Scientist: The target is LptA, a periplasmic lipopolysaccharide transport protein from Vogesella: MHHRLLLALLLSATAPAALAEKADSSKPIEVNADSAALDQKQGVNVFEGNVVITQGTLSLRADKTVTTRDASGRQKLVATGNPVHFRQKLDGQTEYVDGRAARVDYDSASNTVILTGKAVVTRGKDMVAGELISYNTVTEVYQVKGQGATSTAPKGRVTIILQPQEKP

The starting design is a 67-residue minibinder: MSKKKKSPSERIKAMLAYIAFQIIYLVYHIDENLNGDDGGNEAEEEMMARMRKRMEKFDEELEKEKQ

Predicted structure:
């Protein structure tokens, strides 16, 4: 009858999608602060004093964080510190993606994250700095603004450092 | 050539996107873990799915840069 040898073929070259976010997102979130005020009815979570929030390699440090979620599902974050510092380690490397600012704002209604006050973002040796850095997660439009004399450049200028990427 | 992804503006965008997504993931997971309801809202789930897909794309590009 039919006695064809059926080769069991490995059908998928499903390289594991090694998402850094995916590995971190399966880890517990841990919050440490001097005080916490959690209001589930209002959807408001306030952490104050030496705030440290971690999930895997993802960390945020601040003096104060406020998160809100209203009845329509709109989410907001305000973090303040001297500075607010957040980072995440890139998978399998010594490099971090790192951010610092005096204030961080997120609003899901506008899809915008804003870093304000001596804002600096780094990835390895690459750096973007200004007094305000904004990014829209939907349009992918970003803005970096200088102001005053307190930036890493004279007269509140924008500073950008990018390493060479030429192929060997 | 697909190598034009190395423009300075695109590199800056990727850096800022990572930071933004980290912040958003923290907000989402704080809300999910502290409210006791993970937010079965369709719009929220779609947003998280879009972000996850975007992060996968950035991670794939990072792996190619290392190789």
């Amino acid at each position: 009858m039919h006695h064809r040898l059926l080769l069991a073929l490995l059908l998928s070259a499903t390289a594991p999608a090694a998402l850094a976010e995916k590995a971190d997102s399966s880890k517990p979130i841990e919050v440490n602060a001097d005080s916490a005020a959690l209001d589930q009815k209002q959807g408001v979570n306030v952490f104050e004093g030496n705030v440290v929030i971690t999930q895997g390699t993802l960390s945020l440090r601040a003096d104060k964080t406020v998160t809100t979620r209203d009845a329509s599902g709109r989410q907001k974050l305000v973090a303040t510190g001297n500075p607010v510092h957040f980072r995440q380690k890139l998978d399998g490397q010594t490099e971090y993606v790192d951010g610092r600012a005096a204030r961080v704002d997120y609003d899901s209604a506008s899809n915008t994250v804003i870093l304000t006050g001596k804002a600096v973002v780094t990835r390895g040796k690459d750096m973007v700095a200004g007094e305000l850095i904004s990014y829209n997660t939907v349009t992918e439009v970003y803005q970096v603004k200088g102001q005053g004399a307190t930036s890493t450049a004279p007269k509140g200028r924008v500073t950008i450092i990018l390493q060479p990427q030429e192929k060997p | 050539m697909s190598k034009k992804k190395k423009s300075p503006s695109e590199r800056i965008k990727a850096m800022l996107a990572y930071i933004a997504f980290q912040i958003i993931y923290l907000v989402y997971h704080i809300d999910e873990n502290l409210n006791g309801d993970d937010g079965g809202n369709e719009a929220e789930e779609e947003m998280m799915a879009r972000m996850r897909k975007r992060m996968e794309k950035f991670d794939e590009e990072l792996e190619k840069e290392k190789q």

How does it sit?

Colleague: All structures and binding outcomes here are computed, not measured. The binder's first helix lies along the target's strands, laying nonpolar side chains on target residues such as Phe86, Val121 and Tyr135. Binder Arg11, Lys13 and Asp31 form salt bridges with target Asp126, Glu140 and Arg69, respectively. The second helix adds mostly polar contacts. This design is our first reference, the best so far. Replacements are always in the binder.

Scientist: In the model, do isoleucine in place of Leu16 and phenylalanine in place of Leu26 tighten or loosen the complex?

Colleague: Neither; the modelled complex is about as tight. Ile16 keeps target Ile133, Tyr135 and Tyr142 but loses Val121. Phe26 meets the same target residues as leucine did, Ile53, Leu58 and Leu60, so the ring finds no new partner.

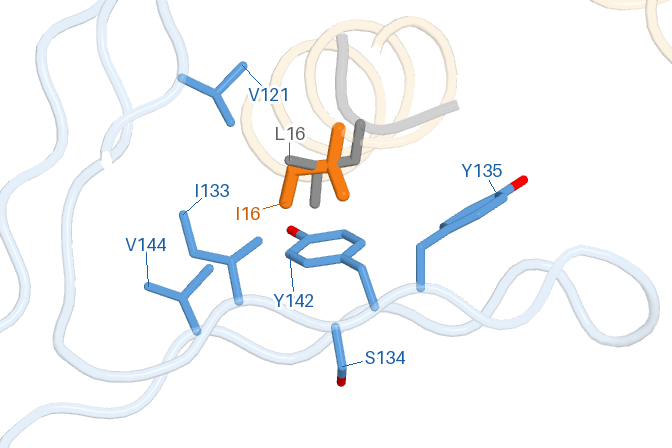
Isoleucine in place of Leu16 near target Val121 and Tyr135, with the old side chain gray, the new one orange and target residues blue. The close-ups each come from a single predicted structure, whose polar contacts are dashed; only those that persist from model to model count as bonds in the text.

Scientist: Claim: arginine in place of Tyr28 with leucine in place of Ile30 makes a better binder. Agree or disagree?

Colleague: Disagree; it's predicted to be about equal. Either residue at 28 only grazes target Gln75, and Leu30 inherits isoleucine's nonpolar contacts with target Ile29 and Ile53.

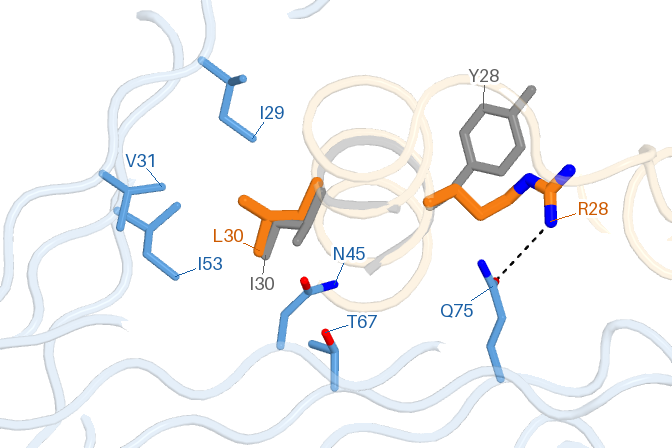
Arginine in place of Tyr28 and leucine in place of Ile30, near target Gln75, Ile29 and Ile53.

Scientist: Do leucine in place of Ile19 and isoleucine in place of Leu34 improve affinity?

Colleague: No, predicted affinity is steady. Leu19 trades target Phe86 and Val97 for Gly99 and Leu115, remaining in nonpolar company. Ile34 keeps target Leu38 and Phe47 but loses Asn45 and a hydrogen bond to Gln40.

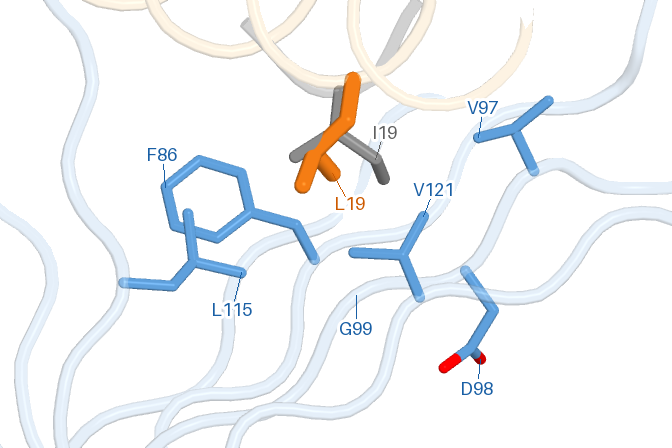
Leucine in place of Ile19, among target Phe86, Val97, Leu115 and Val121.

Scientist: With isoleucine in place of Ser9 and arginine in place of Gly39, is the complex tighter or looser?

Colleague: Neither, in the model. Ile9 rests on target Tyr142 and, like serine, hydrogen-bonds to it, though through its backbone. Arg39, in the binder's loop, makes a new contact with target Arg69, but their like charges may cancel any benefit.

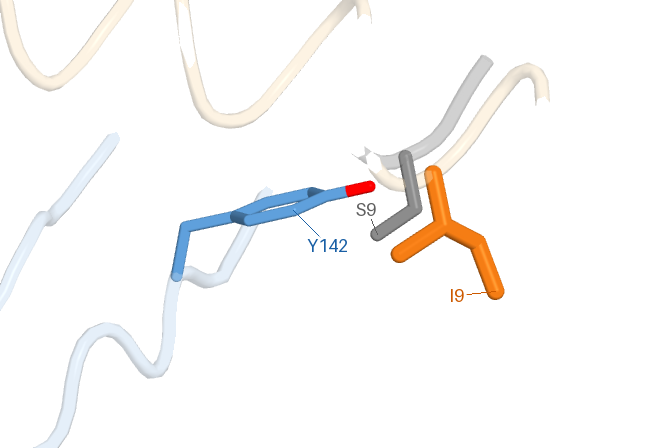
Isoleucine in place of Ser9, beside target Tyr142.

Scientist: Suppose I claim that aspartate in place of Glu56 with tyrosine in place of Leu62 beats the reference.

Colleague: I disagree; predicted binding is similar. On the second helix, Tyr62 keeps target Arg123, adds Gln93 and hydrogen-bonds to Glu95, while the shorter Asp56 loses target Leu19. The gain and loss may offset.

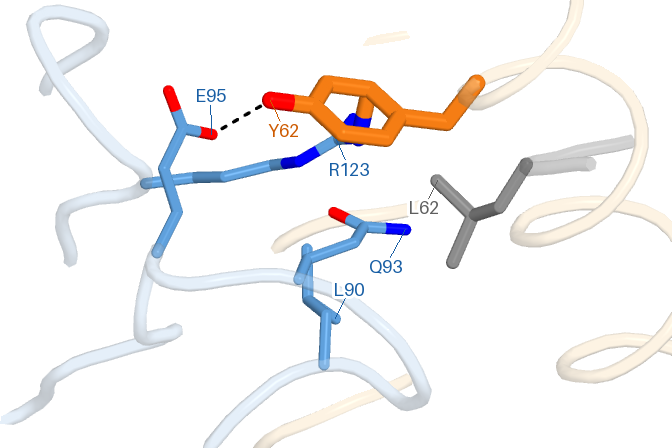
Tyrosine in place of Leu62, near target Gln93, Glu95 and Arg123.

Scientist: Can you tell me whether isoleucine in place of Leu16 with serine in place of His29 improves affinity?

Colleague: Yes, predicted affinity improves, and this design becomes the reference. Ile16 again loses target Val121, and Ser29 only brushes target Gln55, where histidine rested. Binder Asp31 gains target Gln75, but the contacts hardly explain the result. Ile16 brought no gain alongside Phe26, which hints at serine without isolating it.

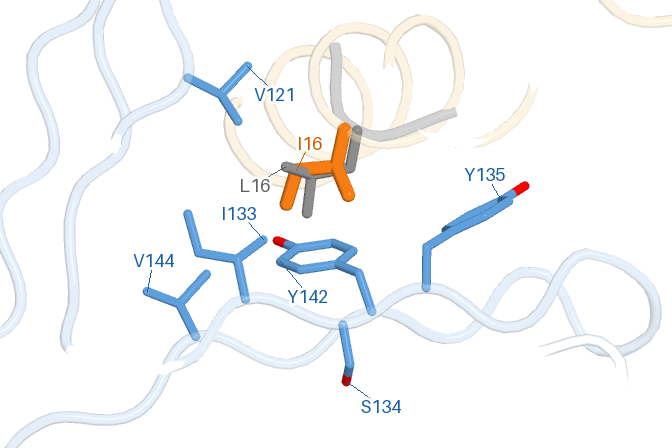
Isoleucine in place of Leu16, beside target Ile133, Tyr135 and Tyr142.

Scientist: Do arginine in place of Lys13 and phenylalanine in place of Ile16 tighten or loosen the complex?

Colleague: Neither, by prediction. The larger Phe16 reaches further across the nonpolar patch, adding target Val121, Val128 and Val144. Arg13 exchanges the salt bridge with target Glu140 for a hydrogen bond to its backbone and loses Tyr135.

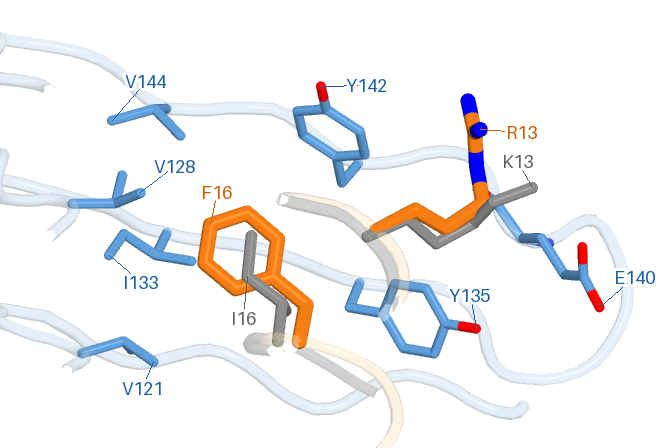
Arginine in place of Lys13 and phenylalanine in place of Ile16, near target Glu140, Tyr142 and Val128.

Scientist: Claim: a design with lysine in place of Ile19, leucine in place of Ile23 and glutamine in place of Ile30 binds better. Agree?

Colleague: Disagree; it's predicted to bind worse. Lys19 hydrogen-bonds to the backbone of target Phe86 but loses Val121. Leu23 adds target Leu77 and Val113, and Gln30 still touches target Ile29. Putting charged and polar groups against nonpolar surface is a plausible cost, though no replacement is isolated.

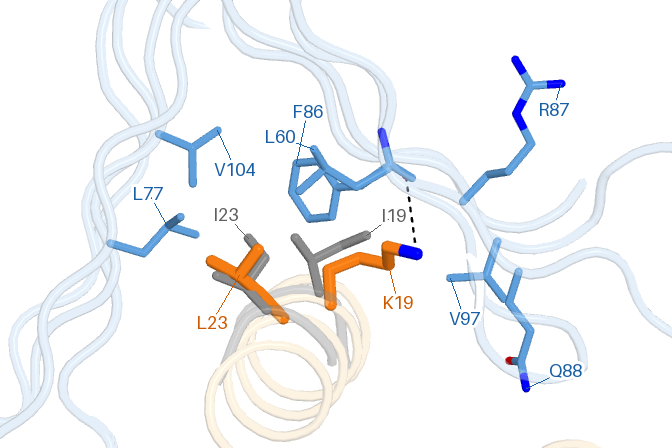
Lysine in place of Ile19 and leucine in place of Ile23, near target Phe86, Val97 and Val104.

Scientist: Does affinity improve with phenylalanine in place of both Ile16 and Leu62?

Colleague: No, computed affinity holds steady. Phe16 again spreads over the target's valines, and Phe62 simply takes over the contact with target Arg123. Binder Gln22 switches hydrogen-bond partners, and binder Tyr28 and Asp31 lose target Gln75, perhaps offsetting the extra packing.

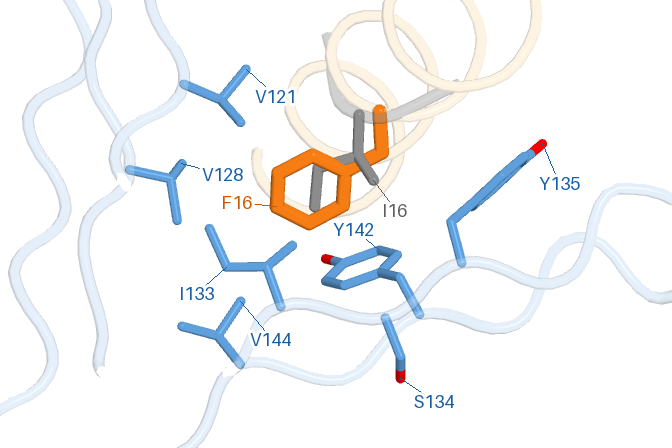
Phenylalanine in place of Ile16, among target Val121, Val128, Tyr142 and Val144.

Scientist: Tighter or looser with leucine in place of Val27 and lysine in place of Met55?

Colleague: Neither; the prediction barely moves. Leu27 adds target Thr67 to Gln75, Leu77 and Tyr106. Lys55 forms a new salt bridge with target Asp91, but binder Asp59 now lies near that same negative charge, which may blunt the gain.

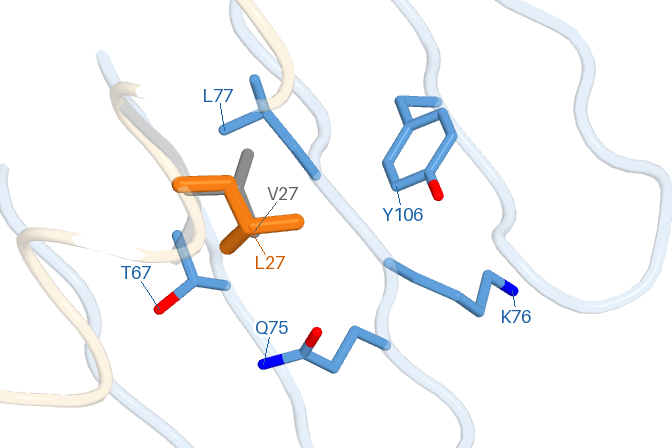
Leucine in place of Val27, near target Thr67, Leu77 and Tyr106.

Scientist: I propose that leucine in place of Tyr25 with lysine in place of Glu56 binds better. Agreed?

Colleague: No, it's about equal in the model. Tyr25 only skims target Asp24 and Gln55 in this reference, Leu25 has no stable partner, and neither residue at 56 has one. Little seems to be at stake.

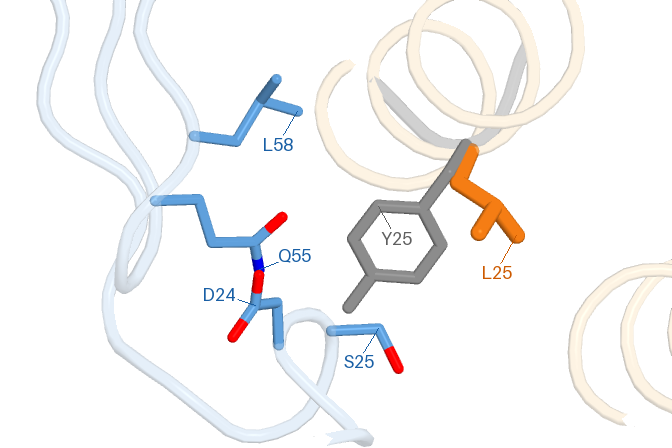
Leucine in place of Tyr25, near target Asp24 and Gln55.

Scientist: Do serine in place of Arg11 and histidine in place of Phe21 improve affinity?

Colleague: No, predicted affinity drops sharply. Arg11 pairs with target Asp126, hydrogen-bonds to the backbone of Gln163 and lies against Leu162 and Gln165; short, uncharged serine loses all of that. His21 keeps target Tyr135 and Thr137. The lost arginine is the likelier cause, though the more polar ring may contribute.

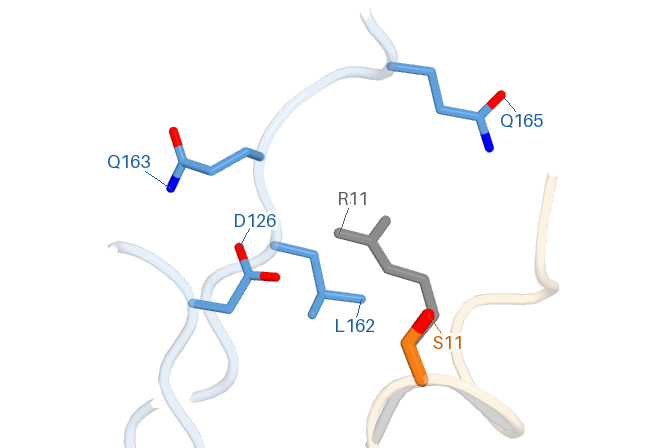
Serine in place of Arg11, near target Asp126, Leu162, Gln163 and Gln165.

Scientist: Do valine in place of Ile12, arginine in place of Lys13 and lysine in place of Arg54 tighten or loosen things?

Colleague: Neither; modelled binding is much the same. The smaller Val12 loses target Leu162 but keeps Val128, Tyr142 and Ile160. Lys54 gives up a salt bridge to target Glu140, while Arg13 maintains its own, which may suffice.

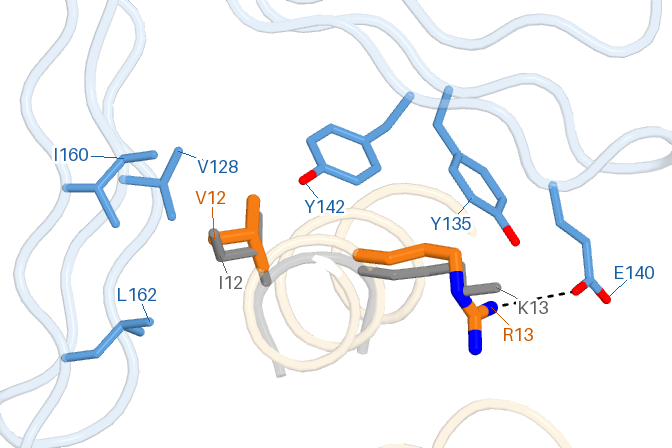
Valine in place of Ile12 and arginine in place of Lys13, near target Val128, Ile160 and Glu140.

Scientist: Claim: tyrosine in place of Arg54, arginine in place of Met55 and asparagine in place of Glu63 make a better binder. Agree?

Colleague: Disagree; the prediction is about level, although the binder shifts. Tyr54 swaps the salt bridge with target Glu140 for a hydrogen bond to Tyr135, Arg55 gains a bridge to target Asp24, and position 63 stays unengaged. These second-helix polar contacts look exchangeable.

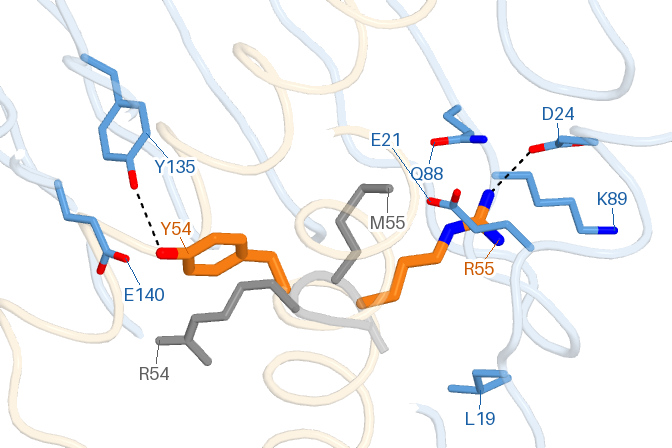
Tyrosine in place of Arg54 and arginine in place of Met55, near target Tyr135, Glu140 and Asp24, with the old binder laid onto the new pose.

Scientist: Is affinity improved by leucine in place of Ile16, asparagine in place of Ala20 and glutamine in place of Phe21?

Colleague: No, predicted affinity falls steeply, and the binder moves. Leu16, the starting residue, regains target Val121. Asn20 hydrogen-bonds to the backbone of target Tyr135 but puts a larger, polar group where alanine fits against Val113. Gln21 loses the ring's contacts with target Tyr135 and Thr137. I suspect those two amides, without being able to separate them.

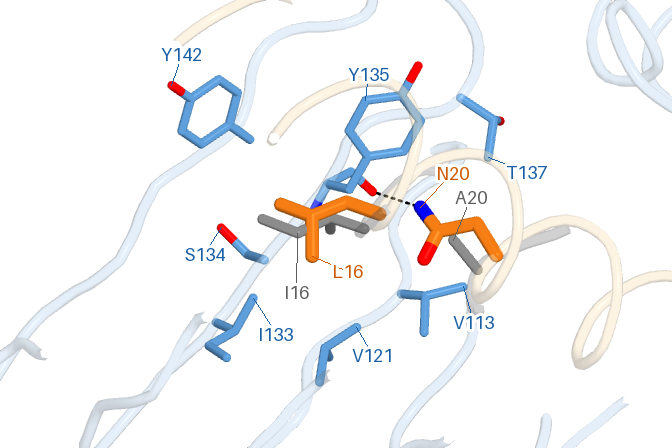
Leucine in place of Ile16 and asparagine in place of Ala20, near target Val113, Val121 and Tyr135.

Scientist: Do tyrosine in place of Leu26 and serine in place of Leu34 tighten or loosen the complex?

Colleague: They loosen the modelled complex, and the pose shifts. Tyr26 keeps target Ile53 but loses Leu58 and Leu60, while Ser34 loses target Phe47. Phenylalanine was accommodated at 26, so tyrosine's hydroxyl or the lost leucine at 34 seems a likelier problem than ring size.

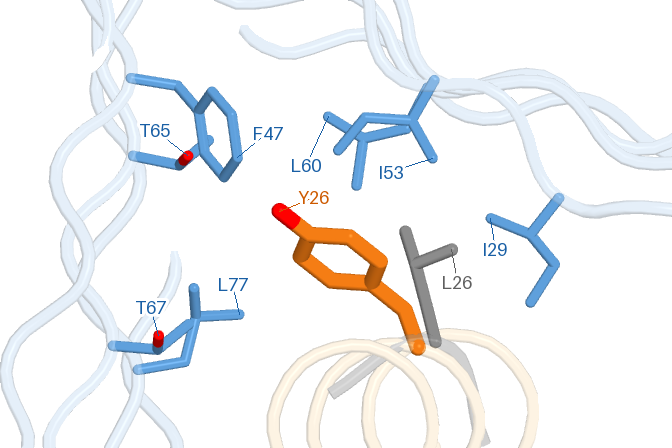
Tyrosine in place of Leu26, near target Ile53 and Leu60.

Scientist: Claim: arginine in place of Lys13, with aspartate in place of both Gly40 and Glu44, binds better. Agree or disagree?

Colleague: Agree, it's predicted to bind better and becomes the reference. The contacts don't show why. Arg13 keeps the bridge to target Glu140 but loses Tyr135, Asp40 has no steady partner, and Asp44 only grazes target Arg69 and Gln75. Earlier Arg13 designs were level, so the aspartates may matter, perhaps through attraction to Arg69.

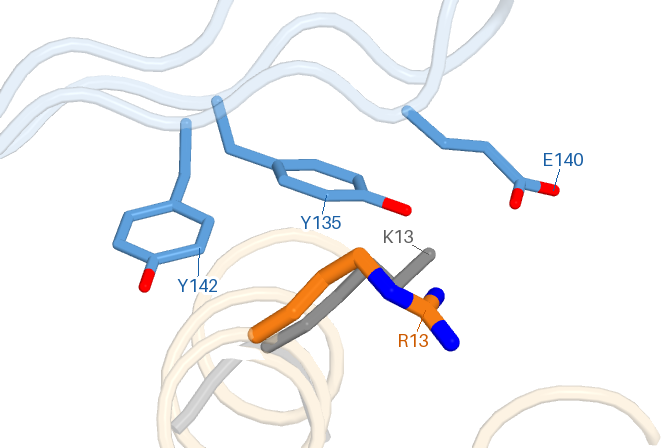
Arginine in place of Lys13, near target Tyr135, Glu140 and Tyr142.

Scientist: Do methionine in place of Gln22 and phenylalanine in place of Leu62 improve affinity?

Colleague: Yes, predicted affinity improves, giving a new reference. Met22 gives up a hydrogen bond to the backbone of target Val97, keeps Leu58 and Gln88, and adds Phe86 and Arg87; a flexible nonpolar chain plausibly suits that patch. Phe62 adds target Leu90 and a backbone hydrogen bond to Arg123. It brought no gain alongside Phe16, but sits differently here, so either replacement could contribute.

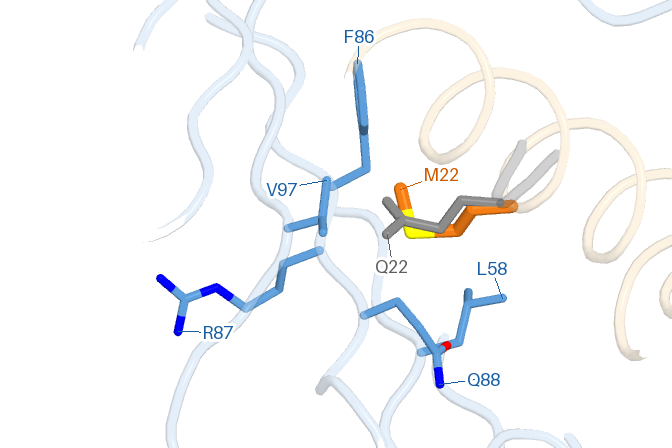
Methionine in place of Gln22, among target Leu58, Phe86, Arg87 and Gln88.

Scientist: Tighter or looser with leucine in place of Tyr25, glycine in place of Ser29 and glycine in place of Asp37?

Colleague: Looser, in the model. In this reference, Tyr25 touches target Ala23 and hydrogen-bonds to the backbone of Asp24 and Ser25, and Ser29 bonds to target Gln55. The replacements lose these contacts, which may explain why a Leu25 design was level earlier but not now. Gly29 could also weaken the helix, while Gly37 loses only a faint touch on target Gln40.

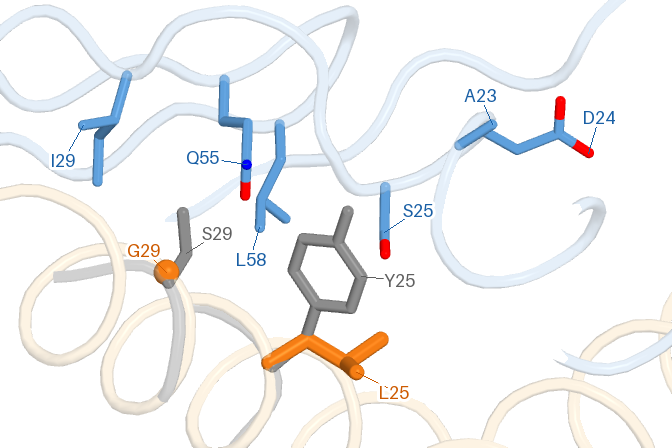
Leucine in place of Tyr25 and glycine in place of Ser29, near target Asp24, Ser25 and Gln55.

Scientist: Which design is best overall?

Colleague: The one carrying Arg13, Ile16, Met22, Ser29, Asp40, Asp44 and Phe62. It is predicted to bind far better than the start, with a confidently modelled interface: MSKKKKSPSERIRAMIAYIAFMIIYLVYSIDENLNGDDGDNEADEEMMARMRKRMEKFDEEFEKEKQ

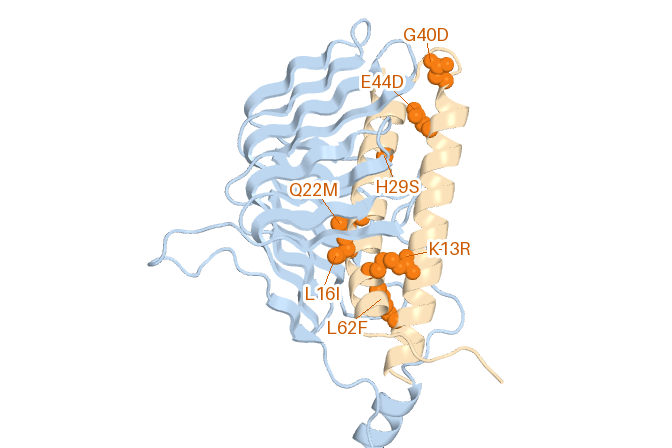
The whole final complex, with the target pale blue, the binder pale orange and side chains that differ from the start as orange spheres.

Scientist: What does this target want from a binder?

Colleague: The predictions favor a long helix with a nonpolar face on the target's strands. That means hydrophobic side chains at binder positions 12, 16, 19, 23, 26 and 34, with some freedom of shape, plus a small residue at 20 and a ring at 21 against target Tyr135. They favor Arg11 facing target Asp126, a positive residue at 13 facing target Glu140, and hydrogen-bonding side chains at 25 and 29. Met22, Phe62 and the new aspartates belong to improved designs, though none is tested alone.

Extra bulk at 16 and new salt bridges from the second helix bring no clear predicted gain. The predictions argue against shortening Arg11, putting charged or polar groups on the nonpolar face, and stripping the hydrogen bonds at 25 and 29, with the caution that each is seen only in combination with other replacements.